User: The site on the phosphohistidine phosphatase SixA mixes lysines and an arginine with hydrophobic side chains, across a helix and a neighbouring strand. How does a binder accommodate both the charge and the grease? The starting design is a 63-residue minibinder.

Target: MDLILWRHAEAEDLHEGIDDHARRLTAKGQKQAQKMAYWLDSVLPDNCRILVSPALRSRETMIPLAKRMRKFKIEENIAPNADAGALLDAANWPNSRESVLLIGHQPSLGLVAAQLITPTQPECAIRKANVWWITQKERDGEGLRTYLKAIMSPDLVIKS

Starting binder: MSDEEEAVPFYAINKNGKKVKAYAIVNPDDKVDVSEFKGMTVEESEAFVREKYGEDAMFYVEE

In silico complex, binder last:
Amino acid sequence: MDLILWRHAEAEDLHEGIDDHARRLTAKGQKQAQKMAYWLDSVLPDNCRILVSPALRSRETMIPLAKRMRKFKIEENIAPNADAGALLDAANWPNSRESVLLIGHQPSLGLVAAQLITPTQPECAIRKANVWWITQKERDGEGLRTYLKAIMSPDLVIKS
Amino acid sequence: MSDEEEAVPFYAINKNGKKVKAYAIVNPDDKVDVSEFKGMTVEESEAFVREKYGEDAMFYVEE
């Protein structure tokens, strides 16, 4: 299966009177999400399952991709403070028949990436709005191997 | 039966009197009838979406 990790775009800073779950994207964050949604829509399979953290900043990151007619589910188990195991369970890793995109948070996204790709690192630093695309391929006599297919940043998206 | 969400597109009227594309983020089982938005402003459309589909329903306008 493929597991696509997408960290929510730039959000407002946490300050007094603001619930962390209610922090919205900045104007820059909205543009980051638009650029990434353009690229993702060009490369994601049509049947990709999309799971979105209930935090407003993750839901707002999904909006430009949703307006491209991609359906999604709000997944409580990938909320802020979820652990890596919860993300893997929500994705049905490694047994999903469909590709799965998770829109979530650090550190859990980076902990998943480290467990799957680079076990010598305790965690990976996934930048805001960035995608880390993980895939599995069969190897002759070795079963499934996991590798990093791509990392994409909004700064690298030429058209949006 | 579905716990998925989808964007439903429609047209609303902005503060300048121009038609703009808007989206309601709803469950597919809500079976949104876009004719109910006909002639509404952006503000009226947003209020209608939240009244009918819940206060947490997301609404987006393309400028």
């Amino acid at each position: 299966m493929d597991l696509i990790l997408w960290r929510h775009a730039e959000a407002e800073d946490l300050h007094e009177g603001i619930d962390d779950h209610a922090r919205r994207l900045t104007a820059k964050g909205q543009k980051q999400a638009q650029k990434m949604a353009y690229w993702l829509d060009s490369v994601l399979p049509d049947n990709c399952r999309i799971l979105v953290s209930p935090a407003l900043r993750s839901r707002e990151t999904m909006i430009p991709l949703a307006k491209r007619m991609r359906k999604f589910k709000i997944e409580e188990n990938i909320a802020p403070n979820a652990d890596a195991g919860a993300l893997l369970d929500a994705a049905n890793w490694p047994n999903s028949r469909e590709s799965v995109l998770l829109i979530g948070h650090q550190p859990s996204l980076g902990l998943v990436a480290a467990q799957l790709i680079t076990p010598t690192q305790p965690e990976c630093a996934i930048r805001k709005a960035n995608v880390w695309w993980i895939t599995q391929k069969e190897r002759d006599g070795e079963g499934l191997r996991t590798y990093l297919k791509a990392i994409m940043s909004p700064d690298l998206v030429i058209k949006s | 039966m579905s716990d998925e969400e989808e964007a439903v597109p429609f047209y609303a009227i902005n503060k300048n009197g121009k038609k703009v594309k808007a989206y309601a983020i709803v469950n597919p089982d809500d079976k949104v009838d876009v004719s109910e938005f006909k002639g509404m402003t952006v503000e009226e459309s947003e209020a209608f979406v939240r009244e009918k589909y819940g206060e947490d329903a997301m609404f987006y306008v393309e400028e």

Advisor: All the structures and binding outcomes here are computed, and none is measured. In the starting model, the binder presents three strands to the site. On the first, Glu5 pairs its backbone with target Phe72, and Ala7 rests against target Ala66. On the second, Tyr23 and Ile25 meet target Lys67 and Phe72, respectively. On the third, Met58 and Tyr60 both touch target Ile63. Acidic binder residues form salt bridges with the surrounding lysines.

User: If a candidate with p.Tyr60Asp were built, would it beat the starting design at binding the target?

Advisor: Most likely, yes, and by a large predicted margin. Binder Tyr60 lies against target Ile63. Aspartate keeps that contact and also reaches target Lys67, forming a salt bridge. The charges are complementary, but the gain may owe more to removing a bulky ring that fits poorly beside the helix. This candidate becomes the incumbent, the best design so far and the basis for further swaps.

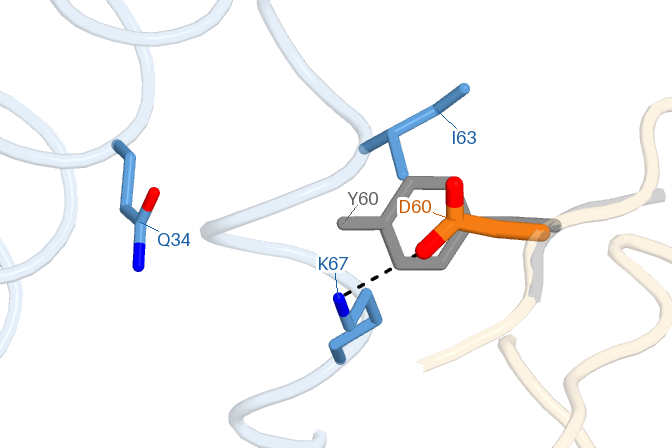
The swap p.Tyr60Asp, with the old side chain in gray, the new one in orange, and target Gln34, Ile63 and Lys67 in blue. These views use one predicted model apiece and draw its polar contacts as dashes; only those that persist from model to model count as bonds in the text.

User: Weaker or stronger: the binder with p.Met58Tyr?

Advisor: Much weaker, the prediction says. Binder Met58, on the third strand, nestles against target Arg59 and Ile63. Tyrosine keeps Ile63 and hydrogen-bonds to target Glu60, but loses Arg59. A rigid ring probably follows this helix surface less well than flexible methionine, and the new hydrogen bond does not appear to compensate.

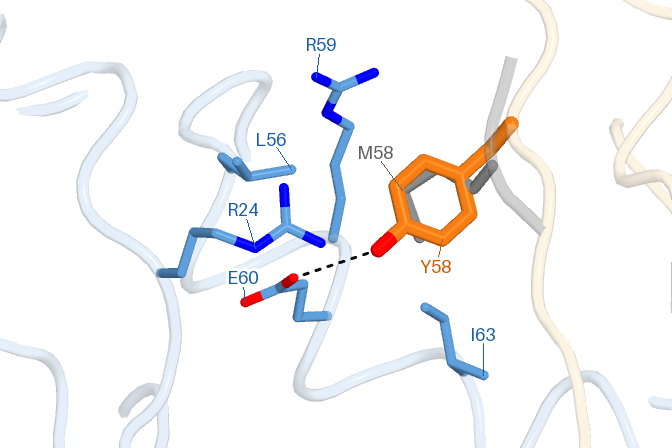
The swap p.Met58Tyr beside target Leu56, Arg59, Glu60 and Ile63.

User: Suppose I say p.Met58Trp would impair recognition of the target. True?

Advisor: True, predicted recognition is impaired. Tryptophan retains methionine's contacts with target Arg59 and Ile63 and adds Leu56 and Glu60. Elsewhere, however, binder Asp56 loses a backbone hydrogen bond to target Arg59, and binder Glu62 no longer rests on target Lys67. Making room for the indole may cost more than its added coverage returns. Met58 stays.

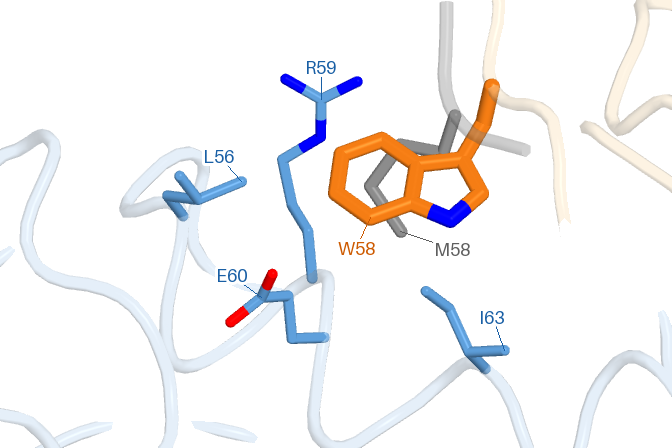
The swap p.Met58Trp with target Leu56, Arg59, Glu60 and Ile63.

User: Can you tell me whether p.Glu6Arg damages the interface?

Advisor: No, binding is expected to hold. Binder Glu6, on the first strand, lies along target Lys71 and forms a salt bridge with it. Arginine only grazes that lysine, while binder Glu4 picks up contact with target Phe72. The bridge seems dispensable, perhaps because water competes for both charges. With no gain, the incumbent keeps Glu6.

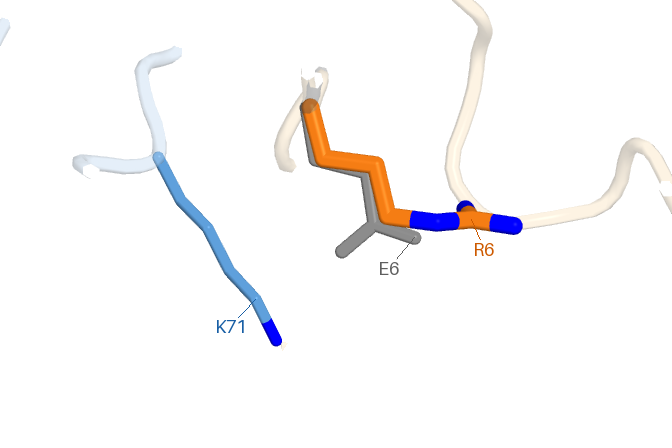
The swap p.Glu6Arg next to target Lys71.

User: Would a candidate carrying p.Tyr23Pro outdo the incumbent?

Advisor: Probably not; it is predicted to fall far short. Binder Tyr23 leans on target Lys67 and Met69 from the second strand. With proline, the binder has no reliable modelled placement, so there are no new contacts to interpret. Proline removes the aromatic ring, restricts the backbone and lacks an amide hydrogen, so it may disrupt the strand as well as the contact surface.

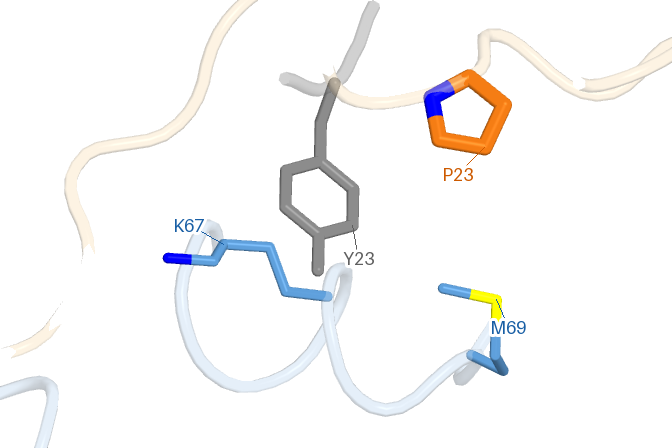
The p.Tyr23Pro candidate overlaid on the earlier design's pose, with target Lys67 and Met69.

User: And with p.Tyr23Phe, is binding weaker or stronger?

Advisor: Neither, by prediction. Phenylalanine touches target Lys67 and Met69 just as tyrosine does. This suggests that the ring does the work, lying against the nonpolar parts of those side chains, and that the hydroxyl adds little. The incumbent retains Tyr23.

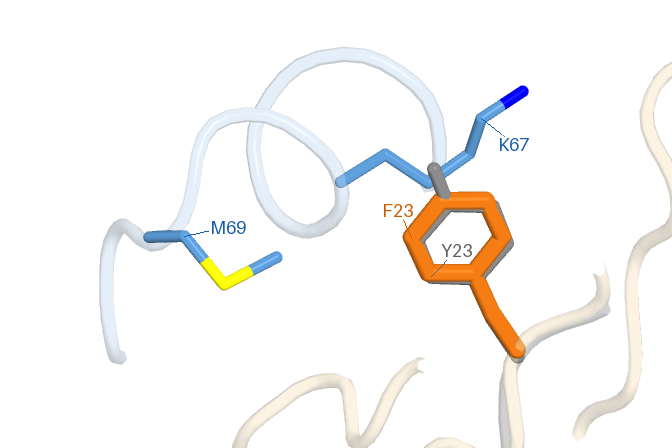
The swap p.Tyr23Phe beside target Lys67 and Met69.

User: True or false: p.Glu5Phe would impair recognition?

Advisor: False; recognition is predicted to improve. Binder Glu5 touches target Phe72 and shares a backbone hydrogen bond with it. Phenylalanine preserves both interactions and extends to target Ile74, and a nonpolar ring plausibly suits this hydrophobic pair better than a carboxylate. Binder Met58 also gains contact with target Phe72, although binder Glu6 stops packing against target Lys71 and binder Asp56 loses its backbone hydrogen bond to target Arg59. This is the new incumbent, carrying Phe5 and Asp60.

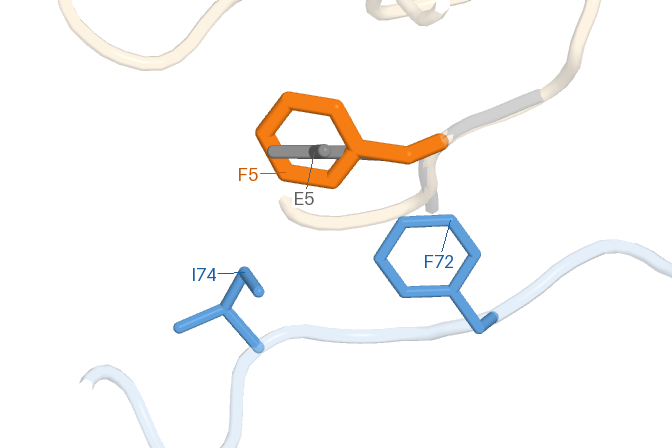
The swap p.Glu5Phe with target Phe72 and Ile74.

User: Does p.Ala7Met harm the interface?

Advisor: Yes, predicted binding suffers badly. Binder Ala7 sets its methyl group against Ala66 on the target helix. The methionine candidate yields no trustworthy bound arrangement. Alanine facing alanine implies a close approach of the two chains, so a long side chain probably has nowhere to go.

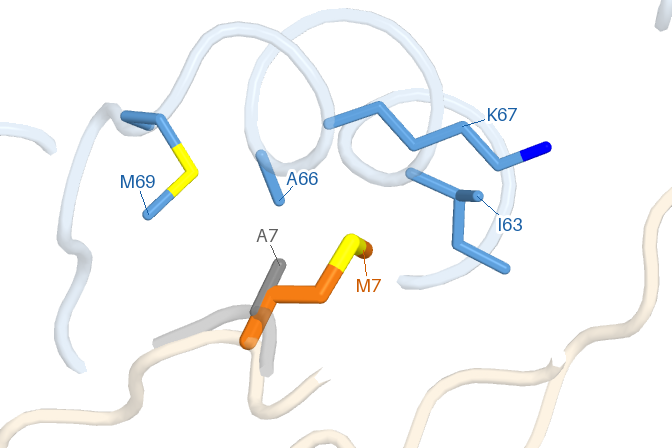
The swap p.Ala7Met near target Ile63, Ala66, Lys67 and Met69.

User: Assuming p.Met1Phe were made, would it bind better than the incumbent?

Advisor: Probably not; the two are predicted to be even. Met1 sits in the loop at the binder's amino terminus and makes no lasting contact with the target. Neither does phenylalanine, so the ring apparently has nothing to bury itself against.

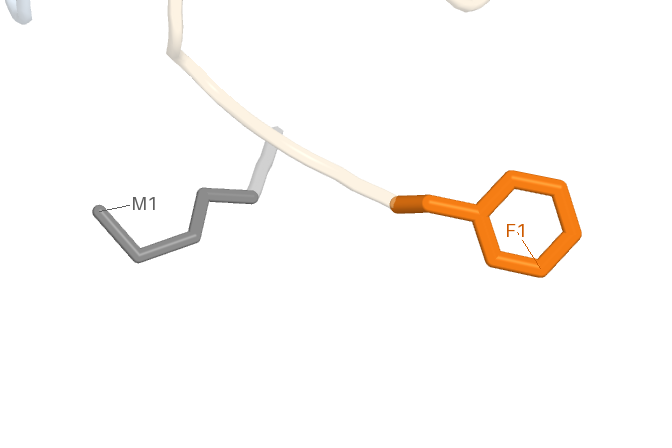
The swap p.Met1Phe, with the old binder overlaid on the new pose and no target residue near enough to draw.

User: Stronger or weaker with p.Met1Gln?

Advisor: Neither, as modelled. Glutamine, like methionine, finds no steady partner on the target. This terminus seems indifferent to whether its side chain is polar or hydrophobic, and Met1 remains.

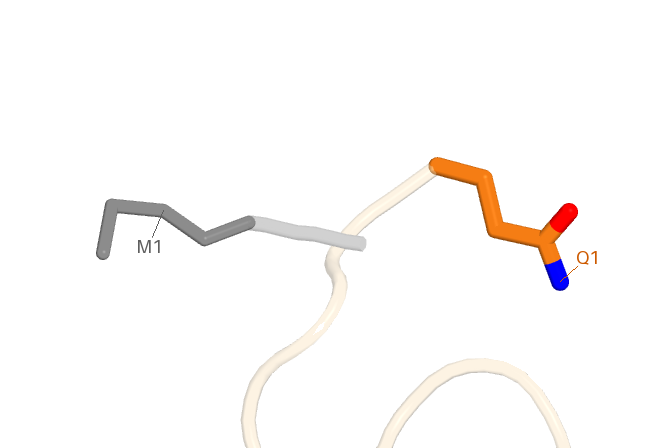
The swap p.Met1Gln, with the old binder superimposed on the new pose and no target residue in drawing range.

User: Is it true that p.Glu55Asp would hurt recognition?

Advisor: Not true; computed recognition stays steady. Binder Glu55 lies in a loop and only brushes target Arg59, as does the shorter aspartate with the same charge. Binder Asp3 gains a backbone-to-backbone hydrogen bond with target Ile74, but no clear benefit follows, and the swap is not kept.

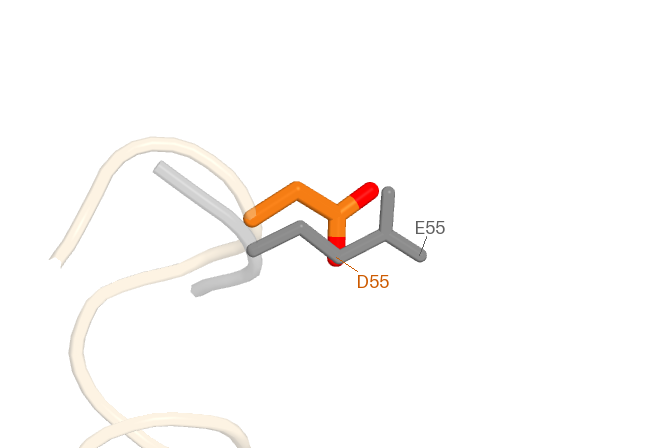
The swap p.Glu55Asp, with no target residue close enough to show.

User: Could you say whether p.Ala7Leu damages the interface?

Advisor: Yes, binding is expected to suffer greatly. Where binder Ala7 fits against target Ala66, leucine leaves the binder without a dependable position on the target. Leucine and methionine are both hydrophobic and both fare poorly here, which points to size as the likely problem. Ala7 stays.

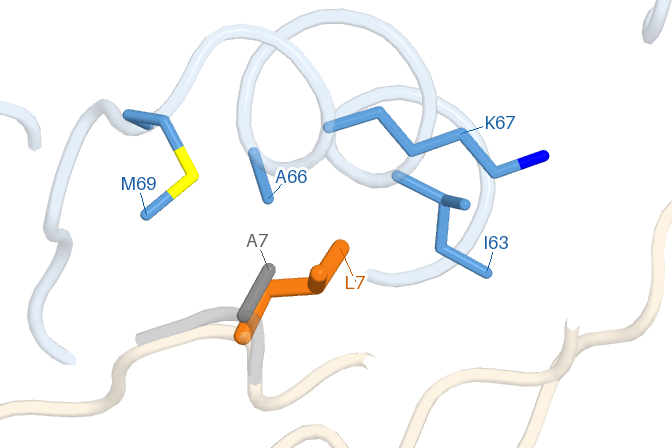
The swap p.Ala7Leu near target Ile63, Ala66, Lys67 and Met69.

User: If built, would the p.Asp60Ala candidate beat the incumbent?

Advisor: Probably not; the predictions put them level. Binder Asp60 touches target Ile63 and Lys67 and forms a salt bridge with the lysine. Alanine keeps only the packing against Lys67, and binder Arg50 comes near the like charge of target Arg24. Since the bridge can go at no evident cost, the earlier gain at this position probably comes mostly from replacing tyrosine with something small. The incumbent keeps Asp60.

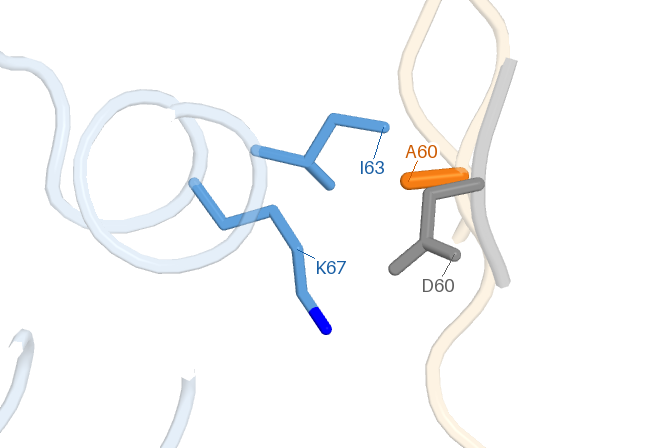
The swap p.Asp60Ala beside target Ile63 and Lys67.

User: Does p.Pro28Val make the binder weaker or stronger?

Advisor: Stronger, according to the prediction. Binder Pro28, in the loop after the second strand, has no stable target contact, whereas valine settles against target Lys71. Its branched side chain may cover the lysine's hydrocarbon stem, and removing proline may also let the loop adjust. The gain comes even though binder Glu6 loses its salt bridge to that lysine and binder Met58 leaves target Phe72. Val28 joins Phe5 and Asp60 in the new incumbent.

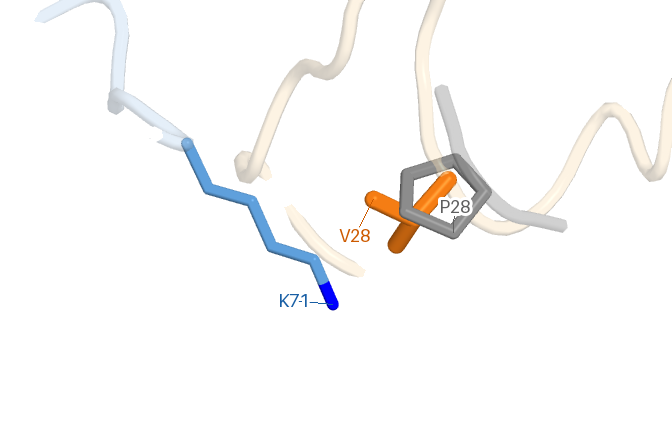
The swap p.Pro28Val next to target Lys71.

User: Here is a claim: p.Glu4Tyr would impair recognition. Is it true?

Advisor: No, modelled recognition is about the same. Binder Glu4, on the first strand, touches target Lys71, while tyrosine spreads over target Lys71, Phe72 and Lys73. The contacts do not explain why the broader coverage brings no gain. Glu4 stays.

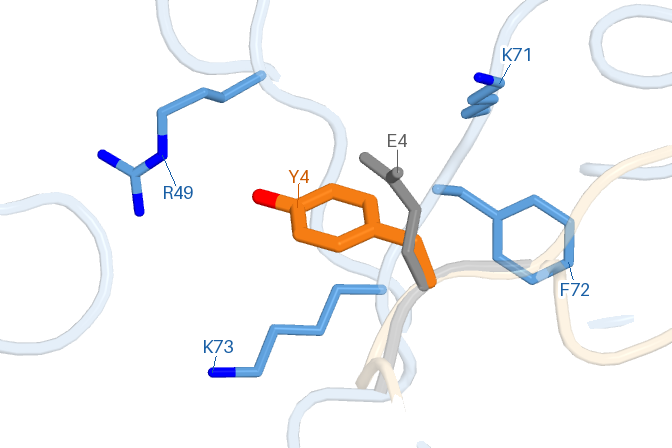
The swap p.Glu4Tyr with target Arg49, Lys71, Phe72 and Lys73.

User: Would p.Met58Asp do the interface any damage?

Advisor: Yes, binding is predicted to suffer. Aspartate forms a salt bridge with target Arg59 but gives up methionine's packing against both Arg59 and Ile63. Charge pairing seems a poor substitute for that nonpolar contact. Taken with the aromatic swaps, this suggests that binder position 58 suits a flexible hydrophobic chain.

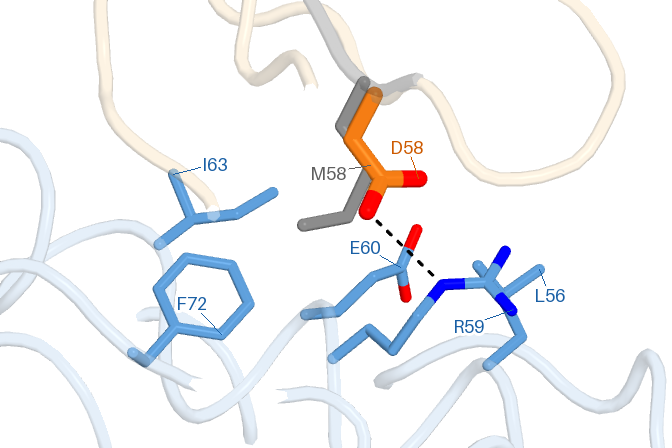
The swap p.Met58Asp among target Leu56, Arg59, Glu60, Ile63 and Phe72.

User: Would a binder made with p.Arg50His surpass the incumbent?

Advisor: Probably not; their computed binding is similar. Arg50 is on the binder's helix, and neither it nor histidine keeps in contact with the target. That likely explains why a change of shape and charge matters so little. The incumbent is unchanged.

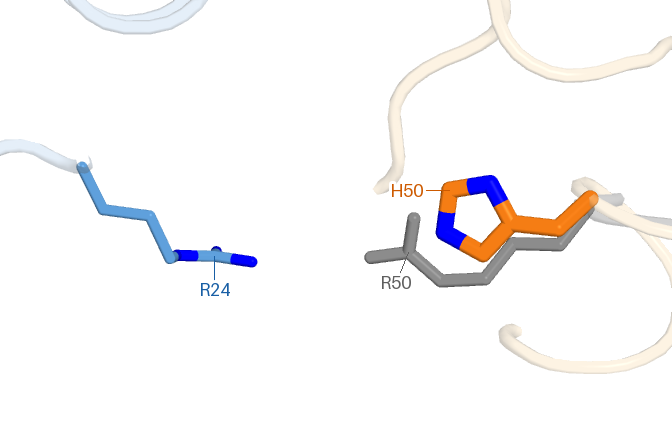
The swap p.Arg50His with target Arg24.

User: Weaker or stronger: the candidate with p.Phe5Tyr?

Advisor: Neither is predicted. Like binder Phe5, tyrosine makes the backbone hydrogen bond to target Phe72 and covers target Phe72 and Ile74. The shared ring appears to be what counts, with the hydroxyl simply tolerated. Phe5 is retained.

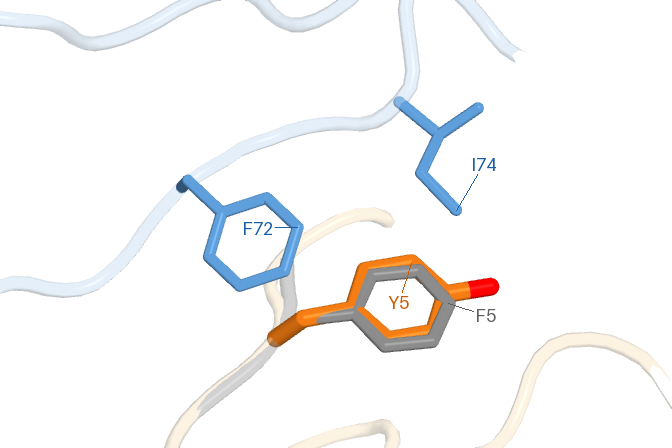
The swap p.Phe5Tyr beside target Phe72 and Ile74.

User: The swap p.Ile25Ser would impair recognition of the target. True?

Advisor: True, and the predicted loss is large. From the second strand, binder Ile25 spans Ile63 on the target helix and Phe72 on the target strand. Serine reaches only Phe72. It probably leaves a gap and puts a hydroxyl into nonpolar surroundings, so the interface would be both looser and less well matched. Ile25 stays.

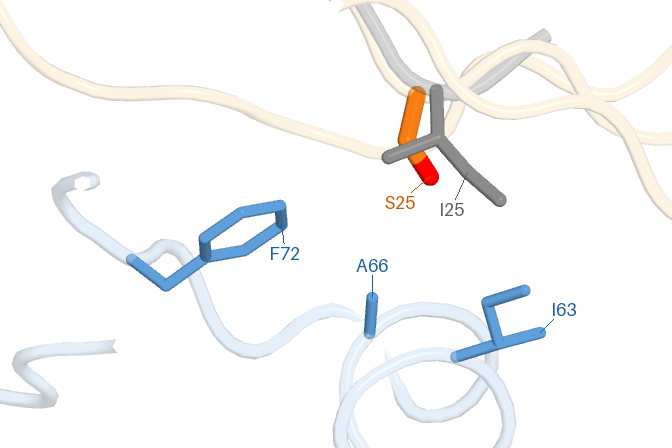
The swap p.Ile25Ser with target Ile63, Ala66 and Phe72.

User: Which design is best overall?

Advisor: The one combining p.Tyr60Asp, p.Glu5Phe and p.Pro28Val. It is predicted to bind far better than the start, and its interface is modelled with confidence.

Final binder: MSDEFEAVPFYAINKNGKKVKAYAIVNVDDKVDVSEFKGMTVEESEAFVREKYGEDAMFDVEE

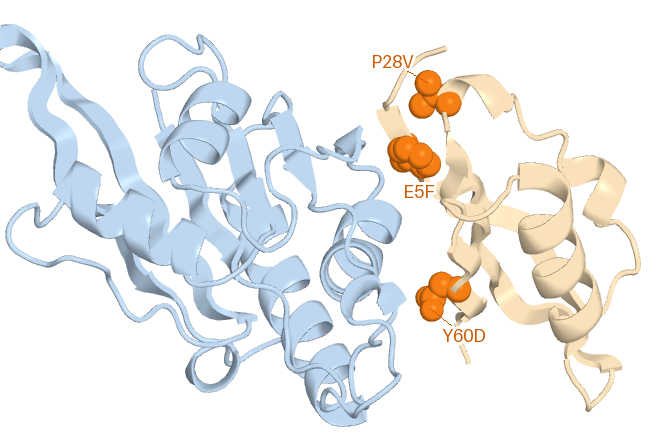
The whole final complex, with the target in pale blue, the binder in pale orange, and side chains that differ from the start as orange spheres.

User: So what does this target want from a binder?

Advisor: The predictions favor a closely fitted nonpolar centre. That means an aromatic ring at binder position 5 over target Phe72 and Ile74, with the backbone paired to Phe72. It also means a hydrophobic side chain such as isoleucine at binder position 25, spanning target Ile63 and Phe72, and flexible methionine at binder position 58, along target Arg59 and Ile63.

Against the target helix, they favor alanine at binder position 7, a small residue such as aspartate or alanine at 60, and an aromatic ring at 23. Valine at binder position 28 suits target Lys71. Acidic residues complement the target's lysines, but the individual salt bridges from binder positions 6 and 60 appear optional, and the swaps at 1, 4, 50 and 55 make little difference.

The choices to avoid in the binder, by these predictions, are bulk at 7, tyrosine at 60, proline at 23, a small polar residue at 25, and either a large ring or aspartate at 58.